# Designing a nanobody against a YwqK family antitoxin

The target is the toxin-antitoxin system YwqK family antitoxin from Neisseria chenwenguii.

Target sequence: MKFHHLALATLTAVSLSGCFLANQVREKNKAECTANAANINNLPAGEQQRLIKKCGWKTQADAEMVARLCAAPVLQQPATPIQNGIVNERLPNGLVLQYKVKNGKPANTIDIYYPNGNLETHMKFRNSLANGWSQGYAPDGAKRTEFLYKKGRAVKYKTFRPDGSLNTKGSVDCQ

Starting nanobody, numbered sequentially along the chain: EVQLVESGGGVVQPGGSLRLSCVASRIILINGVSAWYRQTPGNQRDWLATIRIDGSSTYADSVKGRFTVSRDNAKNTVYLQMNSLRPEDTALYYCRDDWFFYWGQGTLVTVSS

In silico complex, binder last:
Amino acid sequence: MKFHHLALATLTAVSLSGCFLANQVREKNKAECTANAANINNLPAGEQQRLIKKCGWKTQADAEMVARLCAAPVLQQPATPIQNGIVNERLPNGLVLQYKVKNGKPANTIDIYYPNGNLETHMKFRNSLANGWSQGYAPDGAKRTEFLYKKGRAVKYKTFRPDGSLNTKGSVDCQ
Amino acid sequence: EVQLVESGGGVVQPGGSLRLSCVASRIILINGVSAWYRQTPGNQRDWLATIRIDGSSTYADSVKGRFTVSRDNAKNTVYLQMNSLRPEDTALYYCRDDWFFYWGQGTLVTVSS
Repeated sequence: MKFHHLALATLTAVSLSGCFLANQVREKNKAECTANAANINNLPAGEQQRLIKKCGWKTQADAEMVARLCAAPVLQQPATPIQNGIVNERLPNGLVLQYKVKNGKPANTIDIYYPNGNLETHMKFRNSLANGWSQGYAPDGAKRTEFLYKKGRAVKYKTFRPDGSLNTKGSVDCQ
Repeated sequence: EVQLVESGGGVVQPGGSLRLSCVASRIILINGVSAWYRQTPGNQRDWLATIRIDGSSTYADSVKGRFTVSRDNAKNTVYLQMNSLRPEDTALYYCRDDWFFYWGQGTLVTVSS
């Protein structure tokens, strides 16, 4: 029984099934939708079905993708300069967060790596907020997703087939 | 290694209060959304509350009006204020990062007379 483990695996676990929702989290209850999306598989079946309908999701994989898209992190600038160079920080789920420090401050891009060393996510920031096109990759290195952020909020997405061709694209409104 | 550390659990009588804390250690990324869950033995984790980076929050019906989530972004800390505690609130309480989907170790809350 490994369903939740796979759902925890990453942006690339934002499944390449093509089940992205085009516009589904614009409802007035977005906080409830975001709060439950990443844990949907752990809820009672009736509650799962209620939330899938309420939040406009087609599948549980769509719910998990939206949860991650709408929970973009903020890149906090340190109060005092930090040592220049490359920083690697292992996360409890085995991913490695990597960023560069220039002039005592983190650069405005962050890379996340799978345990096998392949890129999982490339993410861009501006003024501490996610901004610009970010990319998500499968464990084999194939690009699977692109997300456009503006001022910390995902607004558009693209998914890609294993051969690299565009699969789907759409809009997201996290608020 | 990055960790989420919950604290503030303990033993309290029914009707009492506790304040839980969740601190993310040594990370330059502040999650945009944090959530609190609880778990009793043999059961799945139950969602309790979610807070976004702007302070907006939502609650499960079972705790609405009794629990309040808040955050201090400068300290990368999220709080859960629990009031009017009941024996059924006895559980292991977890916080979770909703971007990287990892958990803290949990802090135990026991409500008994």

All structures and binding effects described here are inferred by computation, not observed in experiments.

## CDR3 and CDR2 near the target's Ala38 and Gln175

Round 1 makes the swap R96N at the base of the binder's CDR3, where Arg96 only grazes the target's Ala38 and Asn39. As long as Asn96 is included, the binder is predicted to fall far short of the starting sequence, which remains the working design. The variant has no reliable modelled pose, and arginine's faint contacts do not explain so large a loss.

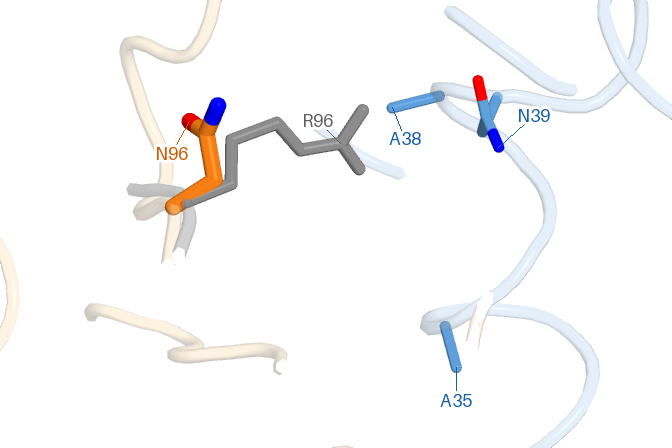
R96N overlaid on the earlier pose near the target's Ala35, Ala38 and Asn39, with the old side chain gray, the new one orange and target residues blue. In every panel, a dashed line is a polar contact in that particular model; the text goes by what most predictions agree on, which may be fewer bonds.

Round 2 tries R96M at the same lightly contacting position. Should this swap be made, recognition of the target is expected to deteriorate sharply. No dependable complex emerges. Methionine is long and flexible but uncharged, so those shared traits alone appear unable to replace arginine.

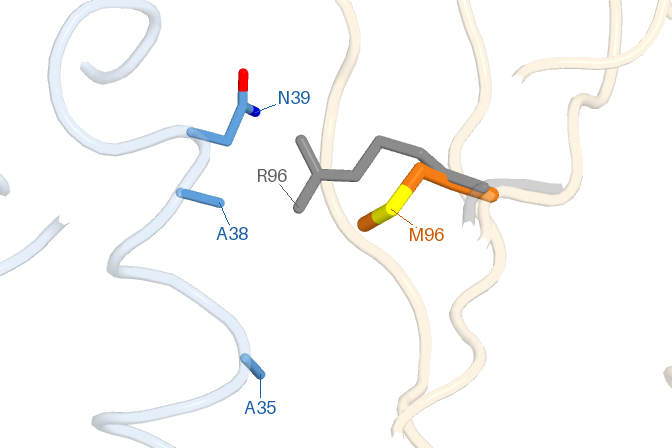
R96M overlaid on the earlier pose near the target's Ala35, Ala38 and Asn39.

Round 3 makes R52H in CDR2, where the binder's Arg52 rests against Gln175 at the end of the target chain. In the model, this swap seems highly unfavorable to binding. The variant cannot be placed with confidence. Histidine is shorter and mostly neutral, and may lack the reach or charge this site needs.

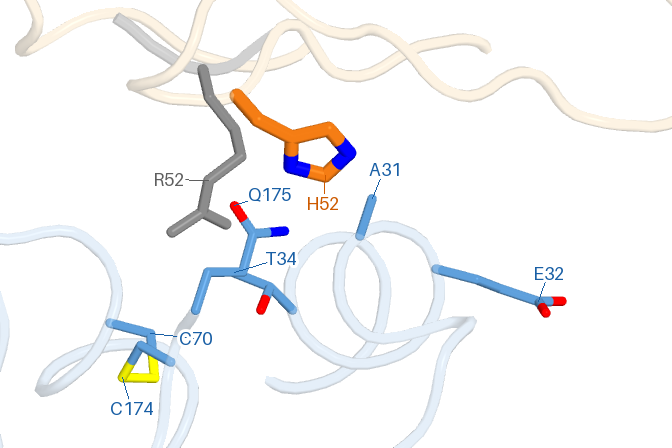
R52H overlaid on the earlier pose near the target's Thr34, Cys70, Cys174 and Gln175.

Round 4 returns to the binder's Arg96, at the fringe of the target's Ala38 and Asn39, with R96S. Predicted binding moves steeply downward. The pose is again unresolved, suggesting that a small hydroxyl side chain cannot do arginine's job.

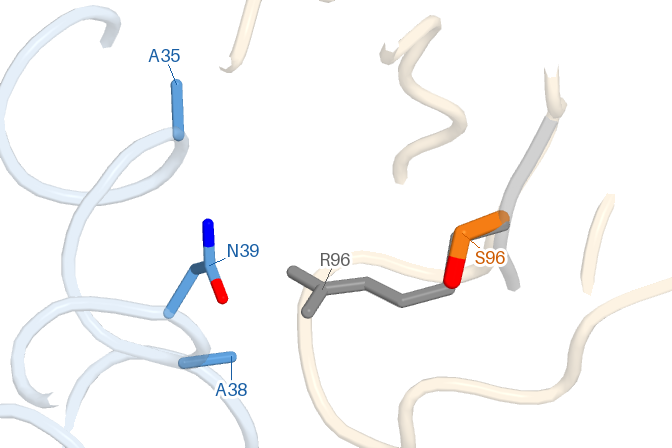
R96S overlaid on the earlier pose near the target's Ala35, Ala38 and Asn39.

Round 5 tests R96T, putting a branched side chain in place of that same arginine. It renders the binder much less potent in the prediction, with no trustworthy pose. Every replacement tried here removes a positive charge. Arg96 may therefore help shape CDR3, perhaps by balancing the binder's adjacent Asp97 and Asp98, though the contacts cannot establish this.

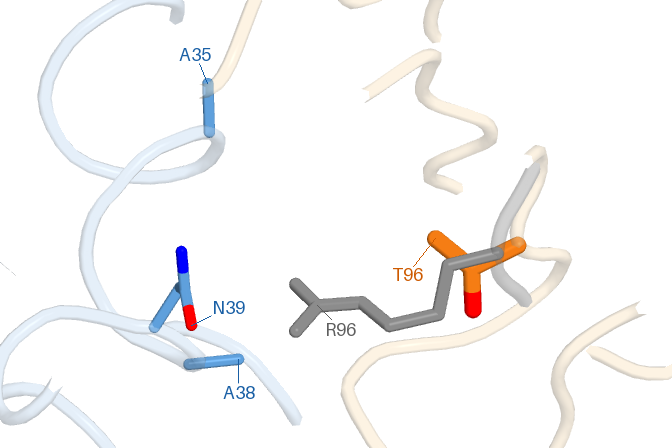
R96T overlaid on the earlier pose near the target's Ala35, Ala38 and Asn39.

## The target's Val74 loop and Arg68 helix

Round 6 makes I30Q in CDR1. The binder's Ile30 forms a backbone-to-backbone hydrogen bond with the target's Val74 and packs against Val74 and Gln76. The calculations indicate that the swap strongly disfavors complex formation. No convincing pose is found. Glutamine has the same backbone groups, so the likely cause is the loss of a compact, nonpolar side chain.

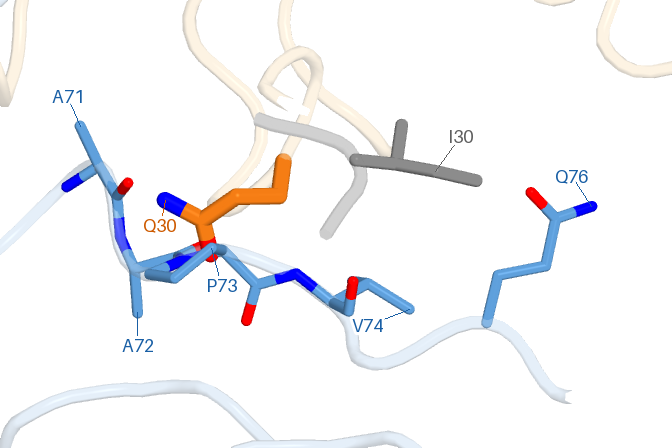
I30Q overlaid on the earlier pose near the target's Pro73, Val74 and Gln76.

Round 7 makes F101M in CDR3, where the binder's Phe101 lies against the target's Ala38 and Arg68. With this swap included, the binder is predicted to outbind the working design, and Met101 is carried forward. Methionine keeps the Arg68 contact and gives up Ala38. Elsewhere, the binder's Tyr102 gains packing on the target's Asn93, while its Leu29 loses the target's Ile110. A flexible chain may fit along Arg68 more easily than a rigid ring, letting CDR3 settle.

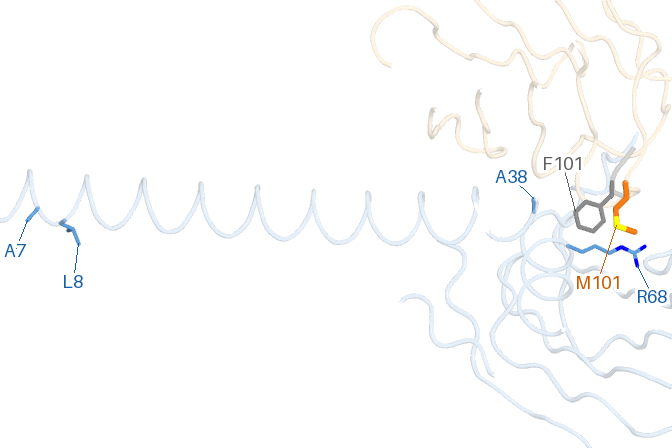
F101M with the target's Ala7, Leu8, Ala38 and Arg68.

## CDR1 along the target's Ala71 to Gln76

Round 8 tries I30T. In the updated working design, the binder's Ile30 still bonds to the backbone of the target's Val74 and packs on Gln76. Should threonine take its place, modelled recognition deteriorates severely. The complex has no secure arrangement. Threonine retains isoleucine's branching but is smaller and more polar, so branching alone seems insufficient.

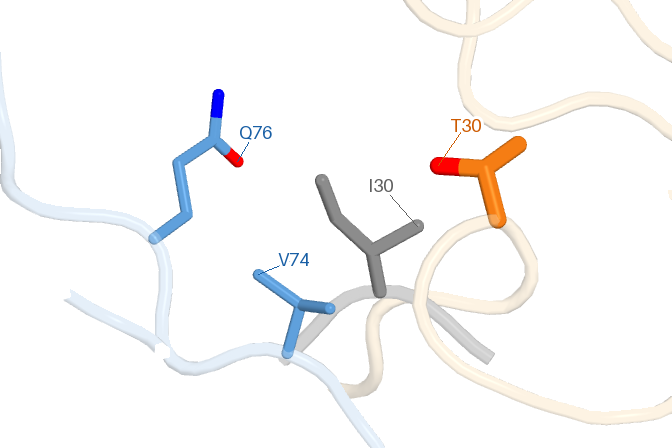
I30T overlaid on the earlier pose near the target's Val74 and Gln76.

Round 9 makes I28A. The binder's Ile28 packs on the target's Leu75, Tyr99 and Pro106, and their chains are joined by a backbone hydrogen bond from Ile28 to Gln76. The swap appears very unfavorable to predicted binding, and yields no reliable pose. Alanine's methyl group is probably too small to cover this hydrophobic patch.

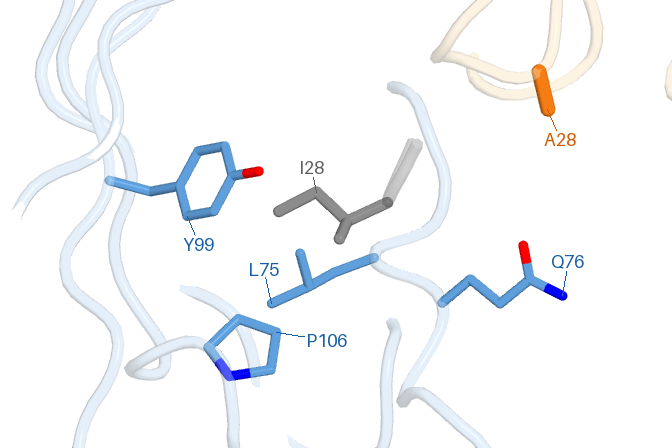
I28A overlaid on the earlier pose near the target's Leu75, Gln76, Tyr99 and Pro106.

Round 10 offers the same patch another side chain with I28M. Computed binding shows no clear movement either way, so Ile28 stays. Met28 preserves the Gln76 bond and the Tyr99 and Pro106 contacts, trading Leu75 for the target's Pro78 and Ile82. Farther off, the binder's Gln44 meets the target's Pro44, and its Arg45 gains a backbone hydrogen bond to the target's Asn39. Taken with alanine, this suggests that nonpolar bulk matters more here than exact shape.

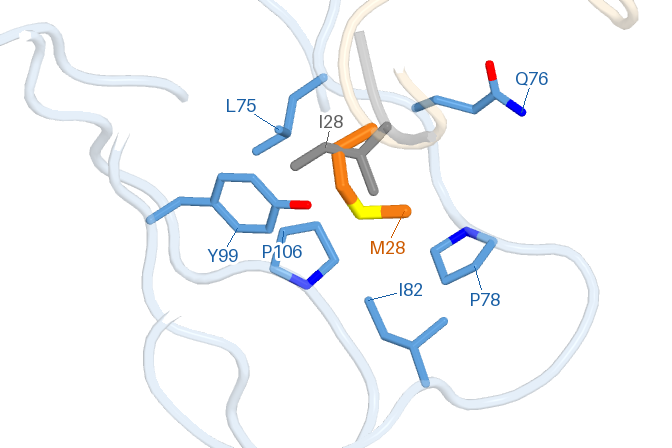
I28M with the target's Leu75, Gln76, Pro78, Ile82, Tyr99 and Pro106.

Round 11 makes I30F at the binder residue that bonds to the target's Val74 and leans on Gln76. It renders the binder less potent in the model and is set aside. Phe30 keeps the backbone bond but loses the Gln76 packing. The binder's Met101 and Tyr102 lose their respective contacts with the target's Arg68 and Asn93, and its Arg52 comes near the like-charged target Arg153. New contacts, from the binder's Leu29 to Ile110 and its Tyr37 to the Ala35 backbone, apparently do not compensate. Position 30 seems to need a compact shape as well as nonpolar character.

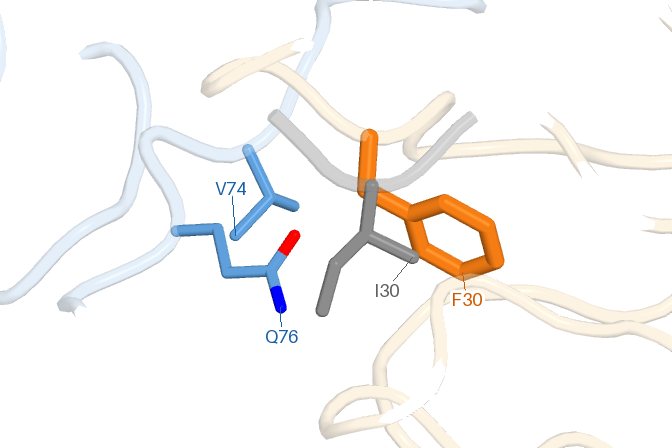
I30F with the target's Val74 and Gln76.

Round 12 makes V33I, where the binder's Val33 touches Ala71 in a target helix. The calculations indicate a roughly neutral effect on complex formation, and Val33 is retained. Ile33 keeps Ala71 and also reaches the target's Cys70. There is apparently room for the extra carbon, but little reward.

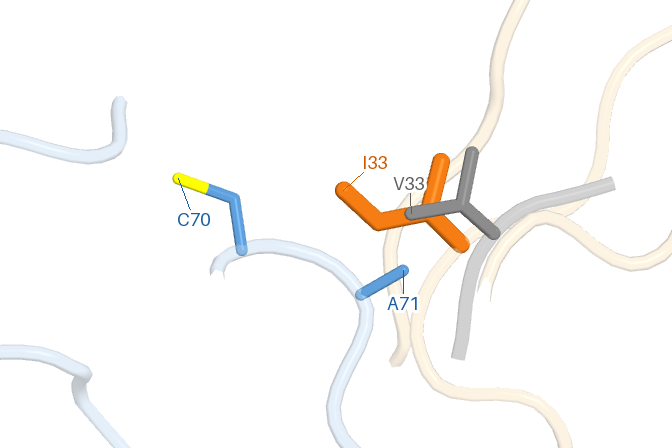
V33I with the target's Cys70 and Ala71.

Round 13 tries G32A. The binder's Gly32 only brushes the target's Ala71, Ala72 and Pro73. With alanine here, the binder is expected to underperform the working design by a wide margin. No credible pose is obtained. Glycine may permit a close approach or a backbone turn that a methyl group obstructs.

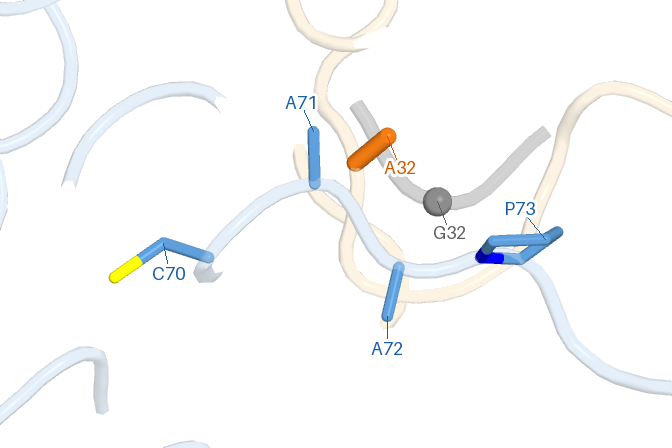
G32A overlaid on the earlier pose near the target's Cys70, Ala71, Ala72 and Pro73.

## CDR3 over the target's Pro73 and Met123

Round 14 makes W99F. The binder's Trp99 has a backbone hydrogen bond to the target's Arg68 and packs on Arg68, Ala71, Ala72, Pro73, Thr121 and Met123. Should the swap be made, recognition is predicted to improve, and Phe99 joins Met101 in the working design. Phenylalanine keeps all these contacts except Thr121. The binder's Phe100 now packs on the target's Pro73, and its Arg52 bonds to the backbone of the target's Ala35. The smaller ring may fill this largely nonpolar site while letting the binder sit closer.

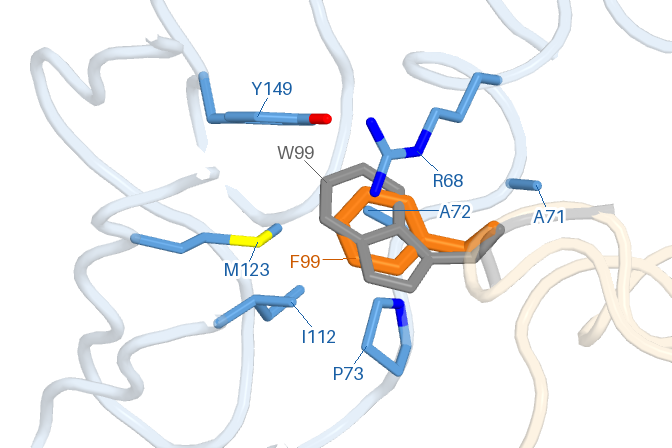
W99F with the target's Arg68, Ala71, Ala72, Pro73, Ile112, Met123 and Tyr149.

## CDR2 and CDR1 beside the target's Ala35 and Ala71

Round 15 tests R52W. The binder's Arg52 now hydrogen-bonds to both the target's Gln175 and its Ala35 backbone. This swap seems deeply unfavorable to modelled binding, leaving no well-defined pose. Like histidine, tryptophan probably cannot match the reach of arginine's flexible chain and charged, hydrogen-donating tip.

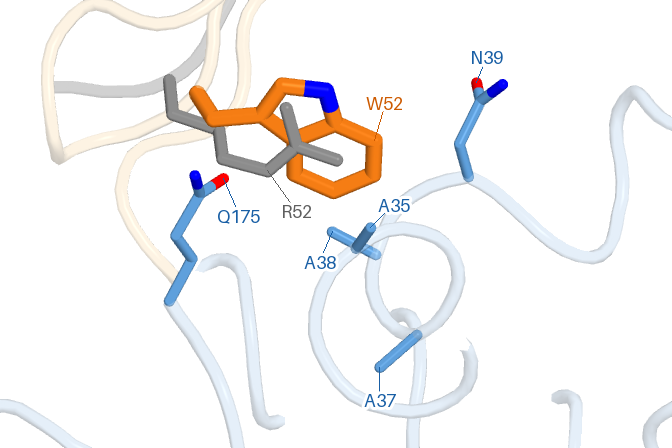
R52W overlaid on the earlier pose near the target's Ala35, Ala38, Asn39 and Gln175.

Round 16 makes V33A, trimming the binder side chain that touches the target's Ala71. Predicted binding holds about level, and the working design keeps valine. Ala33 still contacts Ala71. The binder's Tyr37 and Trp47 shift from the target's Asn42 to pack on Asn39 and Ala35, respectively, and its Thr50 loses a hydrogen bond to Asn39. Since alanine and isoleucine both serve, size appears to matter little within this range.

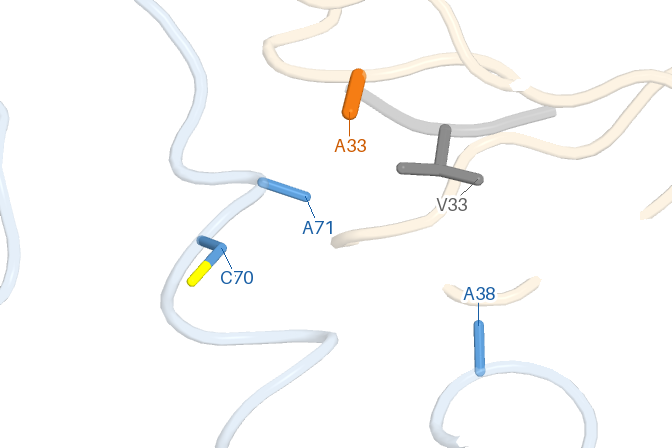
V33A with the target's Ala38, Cys70 and Ala71.

Round 17 repeats G32A, now with Phe99 present and the binder's Gly32 still skimming the target's Ala71, Ala72 and Pro73. The swap renders the binder far less potent in the prediction and is not kept. Again no pose can be trusted, which supports the inference that this turn of CDR1 needs glycine's small size or flexibility.

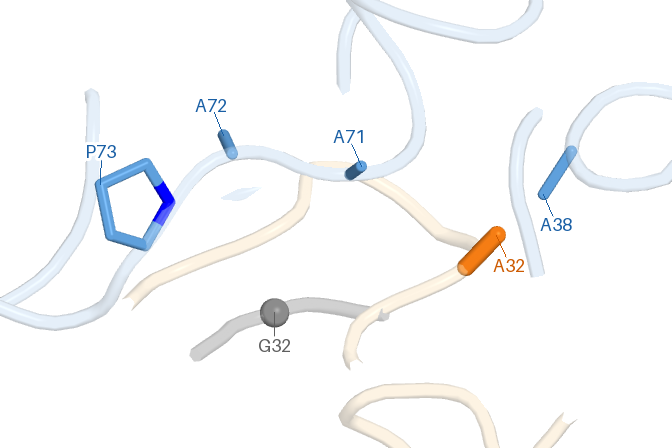
G32A overlaid on the earlier pose near the target's Ala38, Ala71, Ala72 and Pro73.

## What the target asks of a binder

The best design carries F101M and W99F. It is predicted to bind far better than the starting nanobody, with a confidently modelled interface.

Final sequence: EVQLVESGGGVVQPGGSLRLSCVASRIILINGVSAWYRQTPGNQRDWLATIRIDGSSTYADSVKGRFTVSRDNAKNTVYLQMNSLRPEDTALYYCRDDFFMYWGQGTLVTVSS

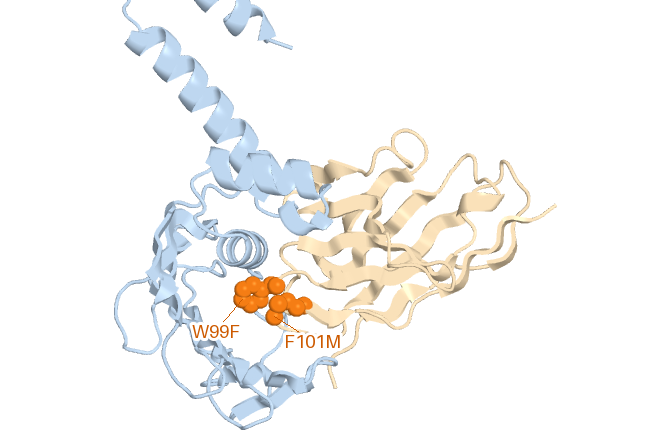
The whole final complex, with the target pale blue, the binder pale orange and side chains that differ from the start as orange spheres.

The predictions favor a CDR1 that pairs its backbone with the target's Val74 and Gln76. Binder position 28 suits a sizeable nonpolar side chain, isoleucine or methionine, against the target's Tyr99 and Pro106. Position 30 does best with isoleucine and position 32 with glycine, while position 33 accepts alanine, valine or isoleucine.

In CDR3, the predictions favor phenylalanine over tryptophan at 99, against the target's Ala71 to Pro73 and Met123, and methionine over phenylalanine at 101, along Arg68. The binder's Leu29, Phe100 and Tyr102 extend the packing across the target's Leu75, Leu91 and Leu97, and its Tyr37, Trp47 and Thr50 hydrogen-bond to Asn39 or Asn42, although none of these was varied.

Arginine is favored at binder positions 52 and 96, even though Arg96 scarcely meets the target. The changes to avoid, on these predictions, are rings at 52, neutral replacements at 96, polar or aromatic side chains at 30, shrinking 28 to alanine, and adding even a methyl group at 32.